A flat, greasy protein surface crossed by the open edge of a β-strand sets a binder two problems at once. The oily side chains must be covered by others that fit closely, while the strand's backbone must find hydrogen-bonding partners. Charged and polar residues around the rim add a third demand, since each can help or hurt depending on what is placed opposite.

The target here was a GCN5-related N-acetyltransferase from Saprospirales, a member of a family that transfers acetyl groups from acetyl-CoA. The structures and the binding outcomes described below were all computed; no assay measured any of them.

Target sequence: MQNIYLIREGTIAEVVGLSLLIPEFSAPYQEDEYTLRLQGVPSLILVAEHADRVVGFKVGYAKRAEIFYSWMGAVLPEYRQAGVAKALAQAQENWAKLHGFQFIQCKTRNRLKAMLHFALGNGFDIIGVEKREVVGEYRILLQKFL

Starting binder, 83 residues: QLSGSLKKLLDFLNNMSMDEIIEFLKERLRRKYPGVTDLDVIRNGDNATITARFKNKIIIIKISRKDGKIIALIIIIPDDSNQ

Predicted starting complex, target first:
Amino acid sequence: MQNIYLIREGTIAEVVGLSLLIPEFSAPYQEDEYTLRLQGVPSLILVAEHADRVVGFKVGYAKRAEIFYSWMGAVLPEYRQAGVAKALAQAQENWAKLHGFQFIQCKTRNRLKAMLHFALGNGFDIIGVEKREVVGEYRILLQKFL
Amino acid sequence: QLSGSLKKLLDFLNNMSMDEIIEFLKERLRRKYPGVTDLDVIRNGDNATITARFKNKIIIIKISRKDGKIIALIIIIPDDSNQ
Repeated sequence: MQNIYLIREGTIAEVVGLSLLIPEFSAPYQEDEYTLRLQGVPSLILVAEHADRVVGFKVGYAKRAEIFYSWMGAVLPEYRQAGVAKALAQAQENWAKLHGFQFIQCKTRNRLKAMLHFALGNGFDIIGVEKREVVGEYRILLQKFL
Repeated sequence: QLSGSLKKLLDFLNNMSMDEIIEFLKERLRRKYPGVTDLDVIRNGDNATITARFKNKIIIIKISRKDGKIIALIIIIPDDSNQ
């Protein structure tokens, strides 16, 4: 029965380990990239647990004093229909609001429609587009007021 | 460990009213986290949110009843907003 989820602070090791199991990640970041990106700025690493197993994560850091950037996140495919992504997003937003941020920003590729639908359904606004040679590879810039 | 213990607890809670569940969980929080503060409850029908502070953490328990079963989401996040 999948009725209990725990969202908690996680470690870089847990995130790297789970990333290896995400089929969409062809070249997942290693511990050194996470260490470098999060060093010297306010940051938050969240993991979701089910039955004592890490099944999802969400990582972000301060982009500016008022903007928290949701940088990386994933959920194991078998848990994607269970509301884990929404729970991780809510926990990240709660933390960011408590710590004085006014906005959360994220970026996703135009071809990743499920990610776009999730962000829009979670109250993000599209605030820009970074064009590439292929329309599907456009980066869609999104922002949510906290 | 935590999820296994809470699974037994949720099976027990399925047989309780929401008012009984809320009071039971408040007492369990006080027992598990001696010195917990700012314990607050917001209830809206079959949904309840219990929040509390313990040391440098915020604990949020969201409970809902759906199709006769209790669904729980436990969020434990850092609280750096001060002492």

The target's strand from Ile4 to Glu9 lay at the center of the site, beside a helix carrying Val84, Ala87, Ala91 and Trp95. In the starting model, the binder's fourth strand paired with that target strand through the backbones of Ala72, Ile74 and Ile76. Side chains alternate along a strand, so Leu73, Ile75 and Ile77 leaned toward the target's helix, while Ile74 and Ile76 covered the target's Leu6. The binder's first helix added Leu2, Ser3, Leu6 and Leu10 around the target's Ile4, Leu6 and Asp52. This design was the first baseline.

The first step combined Ser3Thr/Ile75Val. Ser3, on the first helix, touched the target's Ala51 and hydrogen-bonded to Asp52; Ile75, on the fourth strand, packed against Ile7 and Ala91. Per the model, binding after Ser3Thr/Ile75Val, relative to the baseline, moved upward. Thr3 now packed on the target's Ile4 and Leu6, Val75 kept Ile7, and the binder's Lys7 gained a salt bridge to Asp52. Threonine's extra methyl group probably suited the oily neighbors. Both substitutions entered the baseline.

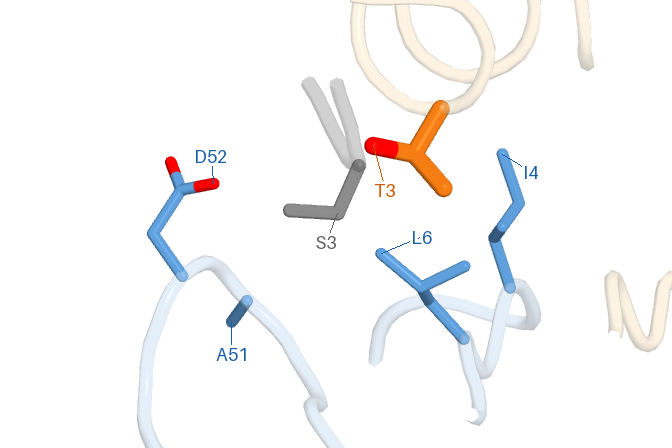
Ser3Thr in close-up near the target's Ile4, Leu6, Ala51 and Asp52, with the old side chain gray, the new one orange and the target's residues blue. Dashes in these pictures mark polar contacts in a single prediction; a bond that most other predictions lack is treated as absent in the text.

Next came Leu6Gln/Pro78Val. The binder's Leu6, on the first helix, had only a marginal contact with the target's Ile4, whereas Pro78, at the end of the fourth strand, packed against Glu9, Leu44 and Trp95. Where Leu6Gln/Pro78Val was made, this binder's predicted affinity slipped a long way. The model could not place the variant reliably, so no new contacts can be read. One possible reason is that glutamine put a polar group where leucine had been. The baseline stood.

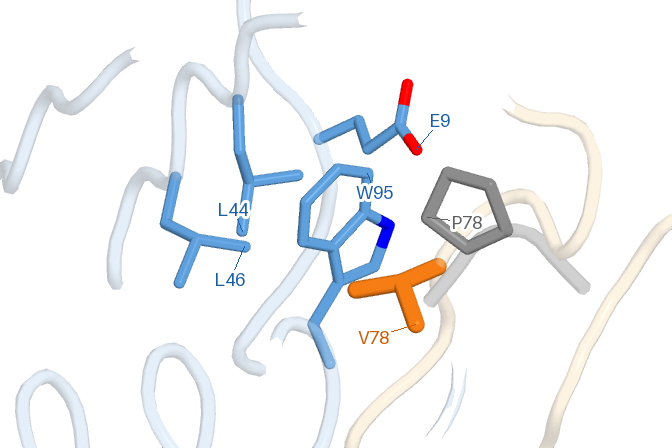
Pro78Val in close-up, with the target's Glu9, Leu44, Leu46 and Trp95.

The third step was Ala72Arg/Ile77Ala, both on the fourth strand. Ala72 paired backbone to backbone with the target's Asn3 and Tyr5 and touched Ile4; Ile77 packed on Trp95. Judged against the baseline, Ala72Arg/Ile77Ala was predicted to confer diminished binding to the target. The binder shifted in its pose. Arg72 reached Tyr5 and Ala82, its side chain hydrogen-bonding to the backbone of Ala82, while Ala77 lost Trp95 and Leu73 lost Tyr5 and Ile7. Alanine was probably too small to cover the tryptophan. Neither substitution was kept.

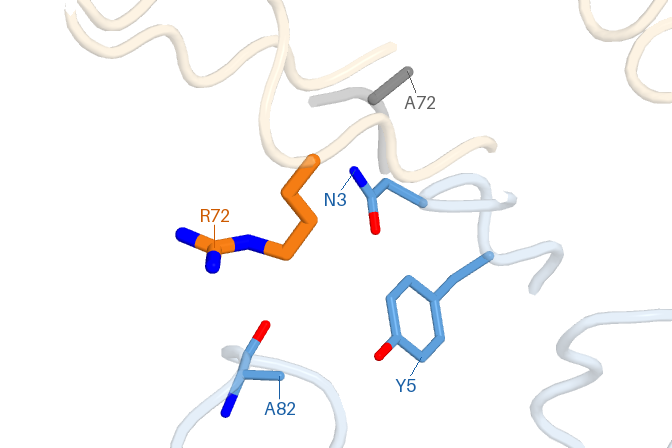
Ala72Arg in close-up, the old binder laid onto the new pose, with the target's Asn3, Tyr5 and Ala82.

Lys62Leu/Val75Ile followed. Lys62, on the third strand, only grazed the target's Gln90, and Val75 packed on Ile7. Once the Lys62Leu/Val75Ile variant was considered, binding of the binder to the target was expected to stay about level with the baseline. Leu62 packed on Ala87 and Gln90, and Ile75 regained Ala91, but Lys7 lost its salt bridge to Asp52 and Leu73 lost Ile7. The added oily contact may simply have offset those losses. The baseline kept Lys62 and Val75.

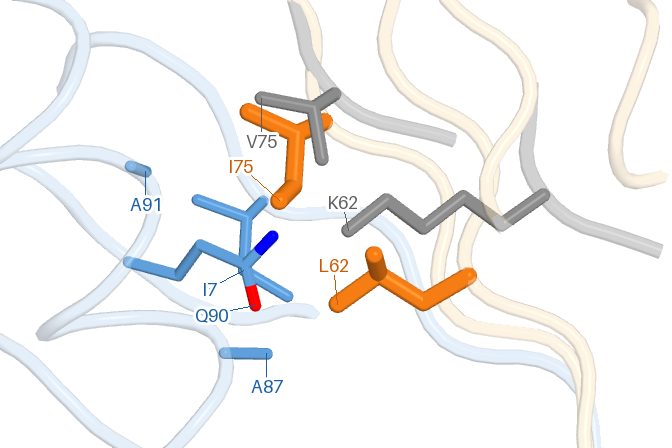
Val75Ile and Lys62Leu in close-up, with the target's Ile7, Ala87, Gln90 and Ala91.

The fifth step changed three neighbors on the fourth strand: Ile74Met/Val75Phe/Ile76Tyr. Ile74 and Ile76 paired with the target's strand through their backbones and covered its Leu6, while Val75 sat on Ile7. The Ile74Met/Val75Phe/Ile76Tyr mutation was predicted to compromise affinity for the target severely. No trustworthy pose emerged, so the contacts cannot explain the loss. Two bulky aromatic rings side by side may have been too large for this close-packed strand. The baseline was unchanged.

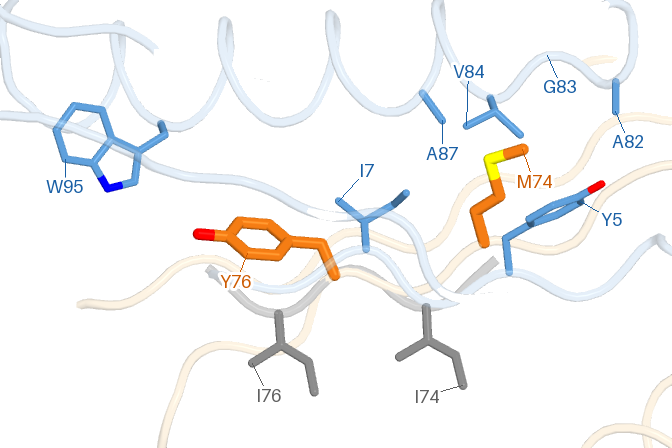
Ile76Tyr and Ile74Met in close-up, with the target's Tyr5, Ile7, Ala82, Gly83, Val84, Ala87 and Trp95.

Val75Thr/Asp80Glu came next. Val75 packed on the target's Ile7; Asp80, in the loop after the fourth strand, hydrogen-bonded to His99, partly through its own backbone. Per the model, binding after Val75Thr/Asp80Glu, relative to the baseline, moved sharply downward. Thr75 still touched Ile7, but Glu80 packed on His99 without the hydrogen bonds, and Lys7's salt bridge to Asp52 disappeared. Threonine is close to valine in size but more polar, which probably suited Ile7 less well. Both substitutions were dropped.

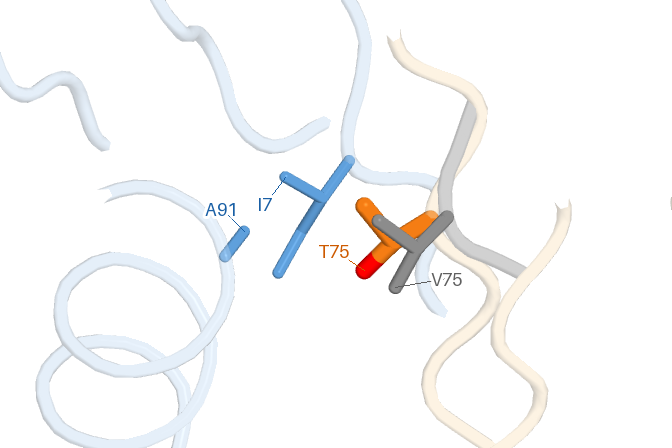
Val75Thr in close-up, with the target's Ile7 and Ala91.

The seventh step paired Leu10Val/Lys62Asn. Leu10, on the first helix, packed against the target's Ile4, and Lys62 again made only a glancing contact with Gln90. Where Leu10Val/Lys62Asn was made, this binder's predicted affinity slipped heavily. Both new residues touched the same target residues as before, and the only listed loss was Leu73's contact with Ile7. Valine's shorter side chain may have filled less space, but the contacts do not account for so large a drop. The baseline stayed put.

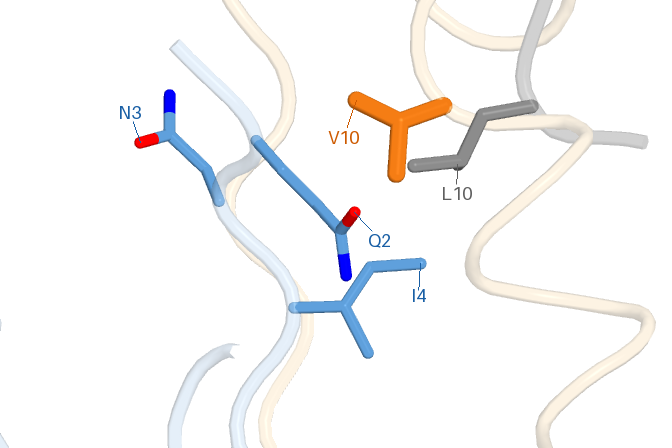
Leu10Val in close-up, with the target's Gln2, Asn3 and Ile4.

Then came Gly4Arg/Ile71Thr/Leu73Phe. Gly4, on the first helix, had no steady contact with the target; on the fourth strand, Ile71 packed on Asn3 and Leu73 on Tyr5, Ile7 and Ala87. Judged against the baseline, Gly4Arg/Ile71Thr/Leu73Phe was predicted to confer improved binding to the target. Arg4 formed a salt bridge with Asp52, Thr71 kept Asn3, and Phe73 spread over Tyr5, Gly83, Val84 and Ala87. Opposite charges at one end and a broad aromatic ring at the other plausibly helped, though their shares cannot be separated. All three joined the baseline.

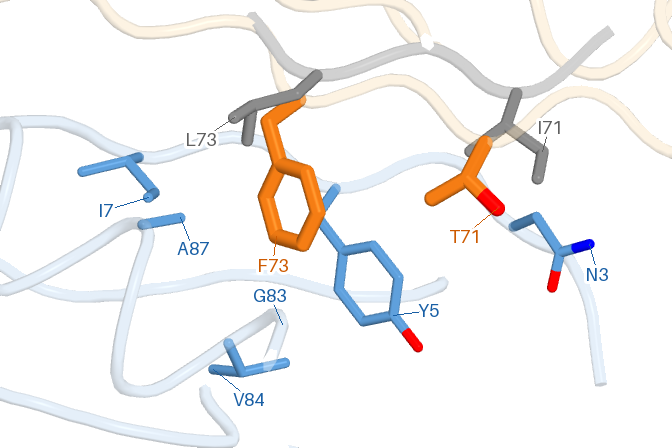
Leu73Phe and Ile71Thr in close-up, with the target's Asn3, Tyr5, Ile7, Gly83, Val84 and Ala87.

The ninth step was Ile74Trp/Val75Tyr. Ile74 covered the target's Leu6 and paired with Tyr5 and Ile7; Val75 packed on Ile7. Once the Ile74Trp/Val75Tyr variant was considered, binding of the binder to the target was expected to decrease greatly relative to the baseline. Yet Trp74 kept all its predecessor's contacts, and Tyr75 added Ala87, Ala91 and a hydrogen bond to Gln90. More contacts did not mean a better prediction; the rings were perhaps too bulky here. The baseline kept Ile74 and Val75.

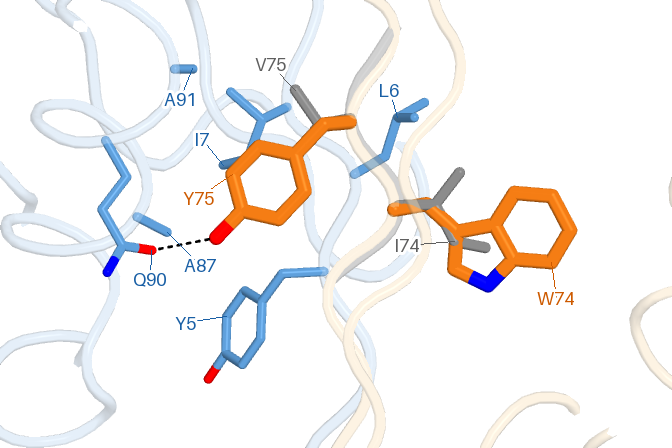
Ile74Trp and Val75Tyr in close-up, with the target's Tyr5, Leu6, Ile7, Ala87, Gln90 and Ala91.

Thr3Ile/Ile77Gln was tried next. Thr3 packed on the target's Leu6, and Ile77 on Trp95. The Thr3Ile/Ile77Gln mutation was predicted to compromise affinity for the target by a wide margin. Ile3 still covered Leu6, but Gln77 gave up Trp95, its side chain instead hydrogen-bonding to the backbone of Ala91. Exchanging an oily contact for a polar one was probably a poor bargain beside the tryptophan. The baseline was retained.

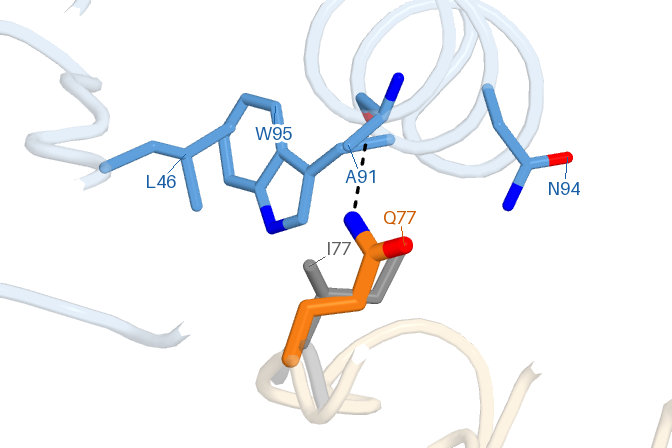
Ile77Gln in close-up, with the target's Leu46, Ala91, Asn94 and Trp95.

The eleventh step joined Lys7Arg/Val75Lys. Lys7, on the first helix, packed on the target's Gln2 and Ile4, and Val75 on Ile7. Per the model, binding after Lys7Arg/Val75Lys, relative to the baseline, moved far downward. Arg7 gained a salt bridge to Asp52 and a hydrogen bond to Gln2, while Lys75 touched Ile7 and Ala87 and hydrogen-bonded to Gln90. Those polar gains evidently did not pay, perhaps because a charged lysine sat among oily residues. Neither substitution carried forward.

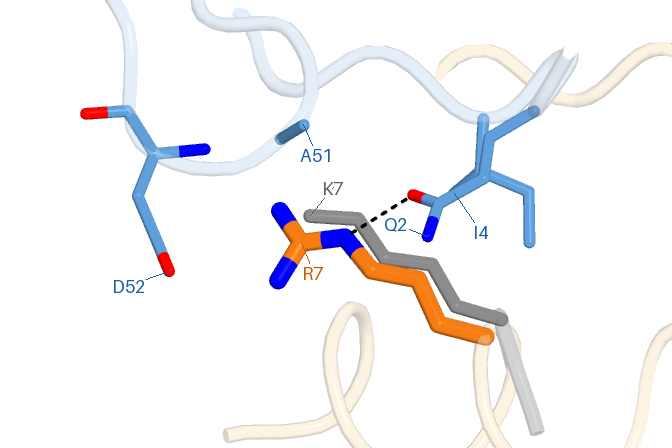
Lys7Arg in close-up, with the target's Gln2, Ile4, Ala51 and Asp52.

Arg4Asn/Ser81Leu followed. Arg4 held its salt bridge to the target's Asp52, and Ser81, in the loop near the binder's end, packed on Leu98. Where Arg4Asn/Ser81Leu was made, this binder's predicted affinity slipped. Asn4 only brushed Asp52, and Leu81 found no lasting contact with the target, oily though it is. Asparagine carries no charge, so losing the attraction to Asp52 probably contributed. The baseline kept Arg4 and Ser81.

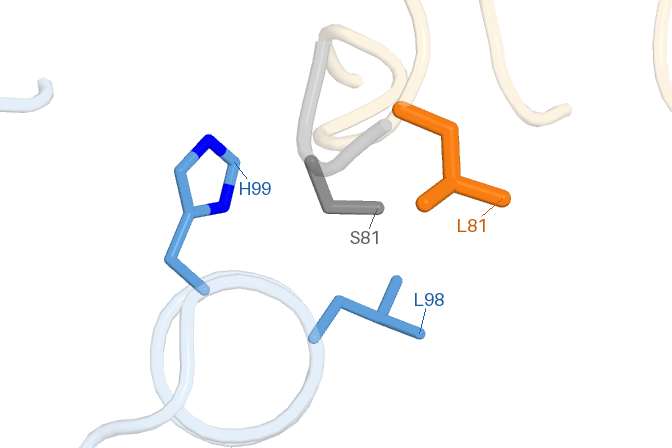
Ser81Leu in close-up, with the target's Leu98 and His99.

The thirteenth step changed three fourth-strand residues, Ile70Tyr/Ile74Met/Ile77Val. Ile70 lightly touched the target's Asn3, Ile74 covered Leu6 while pairing with the strand, and Ile77 packed on Trp95. Judged against the baseline, Ile70Tyr/Ile74Met/Ile77Val was predicted to confer much diminished binding to the target. All three positions kept their contacts, though Pro78 lost Trp95 and Ser81 lost Leu98. Valine, smaller than isoleucine, may have covered the tryptophan less fully, but the contacts leave much unexplained. The baseline was untouched.

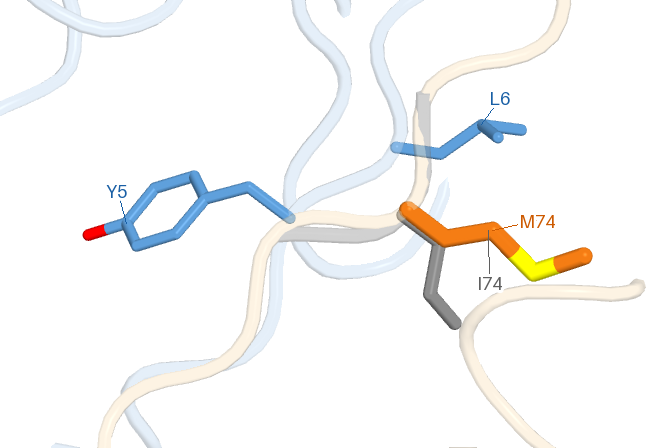
Ile74Met in close-up, with the target's Tyr5 and Leu6.

Arg4Glu/Lys62Ser came next. Arg4 was in its salt bridge with the target's Asp52, and Lys62 now hydrogen-bonded to Gln90. Once the Arg4Glu/Lys62Ser variant was considered, binding of the binder to the target was expected to decrease relative to the baseline. Neither Glu4 nor Ser62 kept a steady contact. Glutamate and aspartate are both negative, so repulsion probably replaced attraction. Both substitutions were set aside.

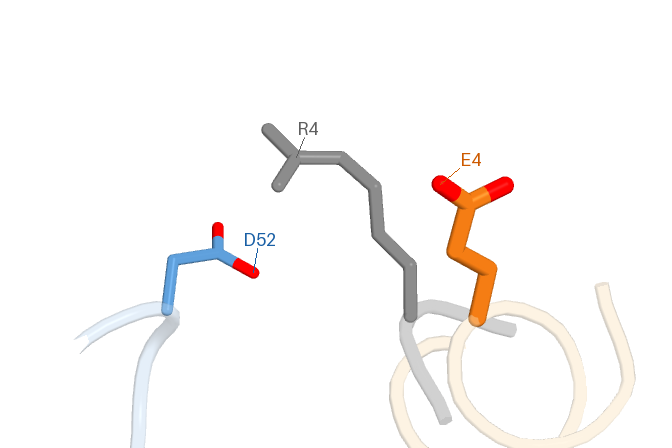
Arg4Glu in close-up, with the target's Asp52.

The fifteenth step was Lys7His/Leu10Met, one turn apart on the first helix. Lys7 packed on the target's Gln2 and Ile4, Leu10 on Ile4. The Lys7His/Leu10Met mutation was predicted to spare affinity for the target, leaving it roughly where it was. His7 kept both contacts, and Met10 touched Gln2 and Asn3 as well as Ile4. Methionine is about as oily as leucine, which fits the small effect. The baseline retained Lys7 and Leu10.

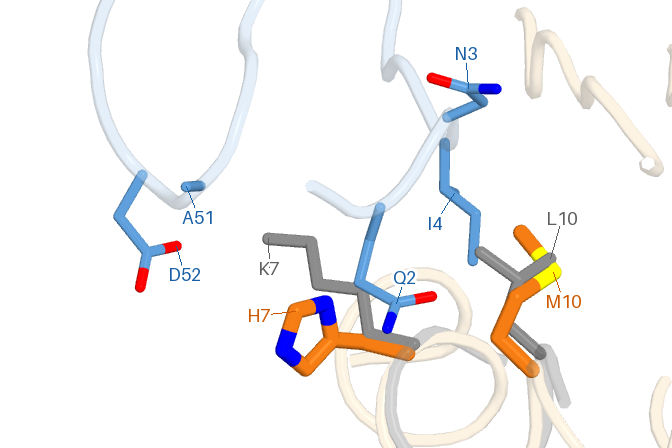
Lys7His and Leu10Met in close-up, with the target's Gln2, Asn3, Ile4, Ala51 and Asp52.

Ile70Phe/Phe73Glu/Ile77Val followed. Ile70 lightly touched the target's Asn3, Phe73 covered Tyr5, Gly83, Val84 and Ala87, and Ile77 packed on Trp95. Per the model, binding after Ile70Phe/Phe73Glu/Ile77Val, relative to the baseline, moved steeply downward. Glu73 kept only Tyr5 and Ala87, and Pro78 lost Trp95, although Val77 held on to it. A charged side chain in place of an aromatic ring on an oily patch is a likely contributor. The baseline remained.

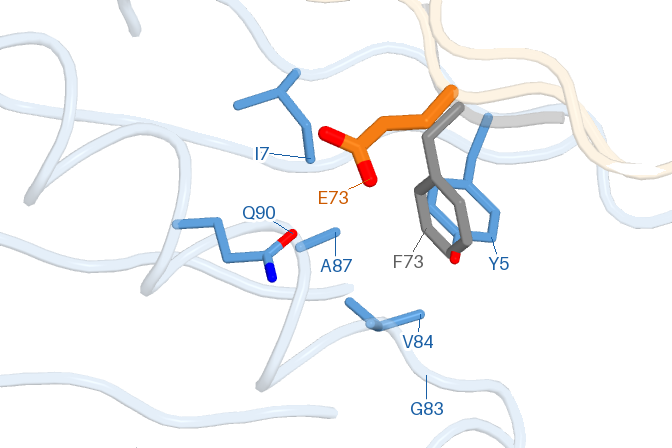
Phe73Glu in close-up, with the target's Tyr5, Ile7, Gly83, Val84, Ala87 and Gln90.

The seventeenth step was Lys7Ser/Ala72Ile. Lys7 packed on the target's Gln2 and Ile4; Ala72 paired backbone to backbone with Asn3 and Tyr5. Where Lys7Ser/Ala72Ile was made, this binder's predicted affinity climbed. Ser7 hydrogen-bonded to Gln2, while Ile72 kept the pairing and also packed on Ile4, as did Thr3. The larger oily side chain at 72 probably helped by covering Ile4. Both substitutions entered the baseline.

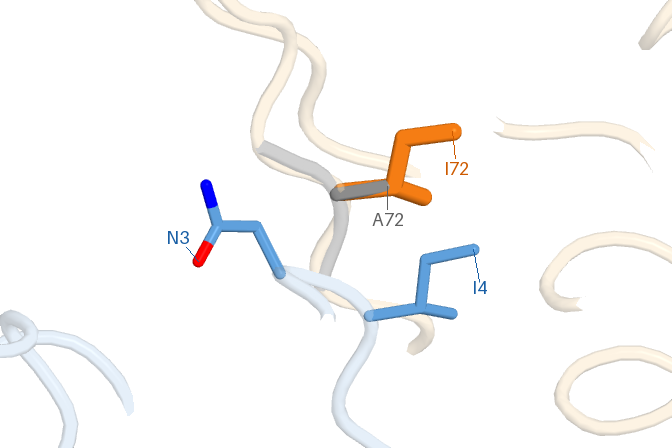
Ala72Ile in close-up, with the target's Asn3 and Ile4.

Asp19Glu/Gln83Asn came after that. Asp19, on the second helix, and Gln83, at the binder's far end, had no steady contact with the target. Judged against the baseline, Asp19Glu/Gln83Asn was predicted to confer essentially no change in binding to the target. The new residues made no steady contact either, and each closely resembled the old one in chemistry. The baseline stayed as it was.

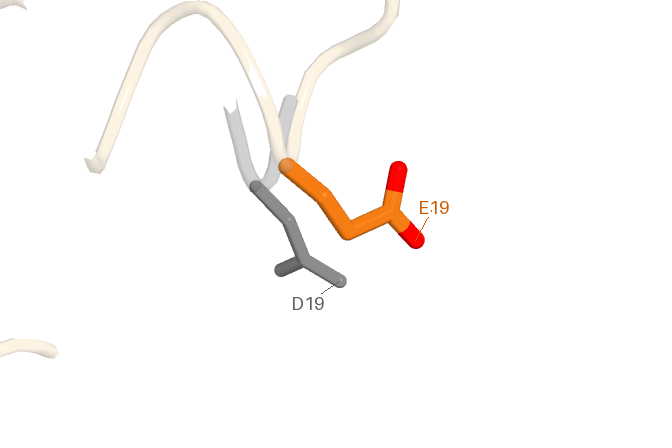
Asp19Glu in close-up, with no target residue close enough to be drawn.

The best design overall was therefore the one reached with Lys7Ser/Ala72Ile, which also carried Ser3Thr, Ile75Val, Gly4Arg, Ile71Thr and Leu73Phe. It was predicted to bind far better than the starting design, with a confidently modelled interface.

Final binder: QLTRSLSKLLDFLNNMSMDEIIEFLKERLRRKYPGVTDLDVIRNGDNATITARFKNKIIIIKISRKDGKITIFIVIIPDDSNQ

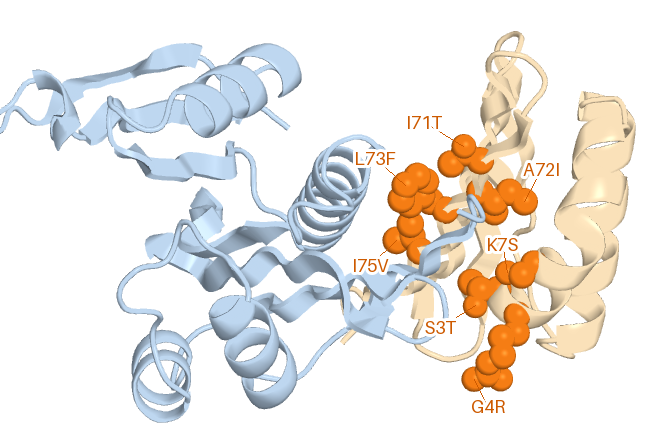
The whole final complex, target pale blue and binder pale orange, with the side chains that differ from the start shown as orange spheres.

What the predictions favor for this target is an oily binder strand paired with the target's strand from Asn3 to Ile7. Every step changed at least two residues, so each lesson is a tendency, not a proven single effect. Position 75, against Ile7, favored valine or isoleucine; variants with threonine, lysine, phenylalanine or tyrosine there all fared far worse. Position 74 favored isoleucine over methionine or tryptophan, and position 77 favored isoleucine beside Trp95 over alanine, glutamine or valine. Position 73 suited a broad aromatic ring near Val84 and Ala87, not a negative charge. Position 72 appeared to want an oily side chain over Ile4 rather than arginine.

On the first helix, position 4 favored positive charge opposite Asp52, with asparagine and glutamate both in weaker variants. Position 10 accepted leucine or methionine, and position 7 was tolerant, with serine in the best design. At the rim, proline at 78 and aspartate at 80 are the safer choices, though each was tested only once and in company. The main things to avoid are charge within the oily center, oversized rings at 74 and 75, and the assumption that an added contact always brings stronger predicted binding.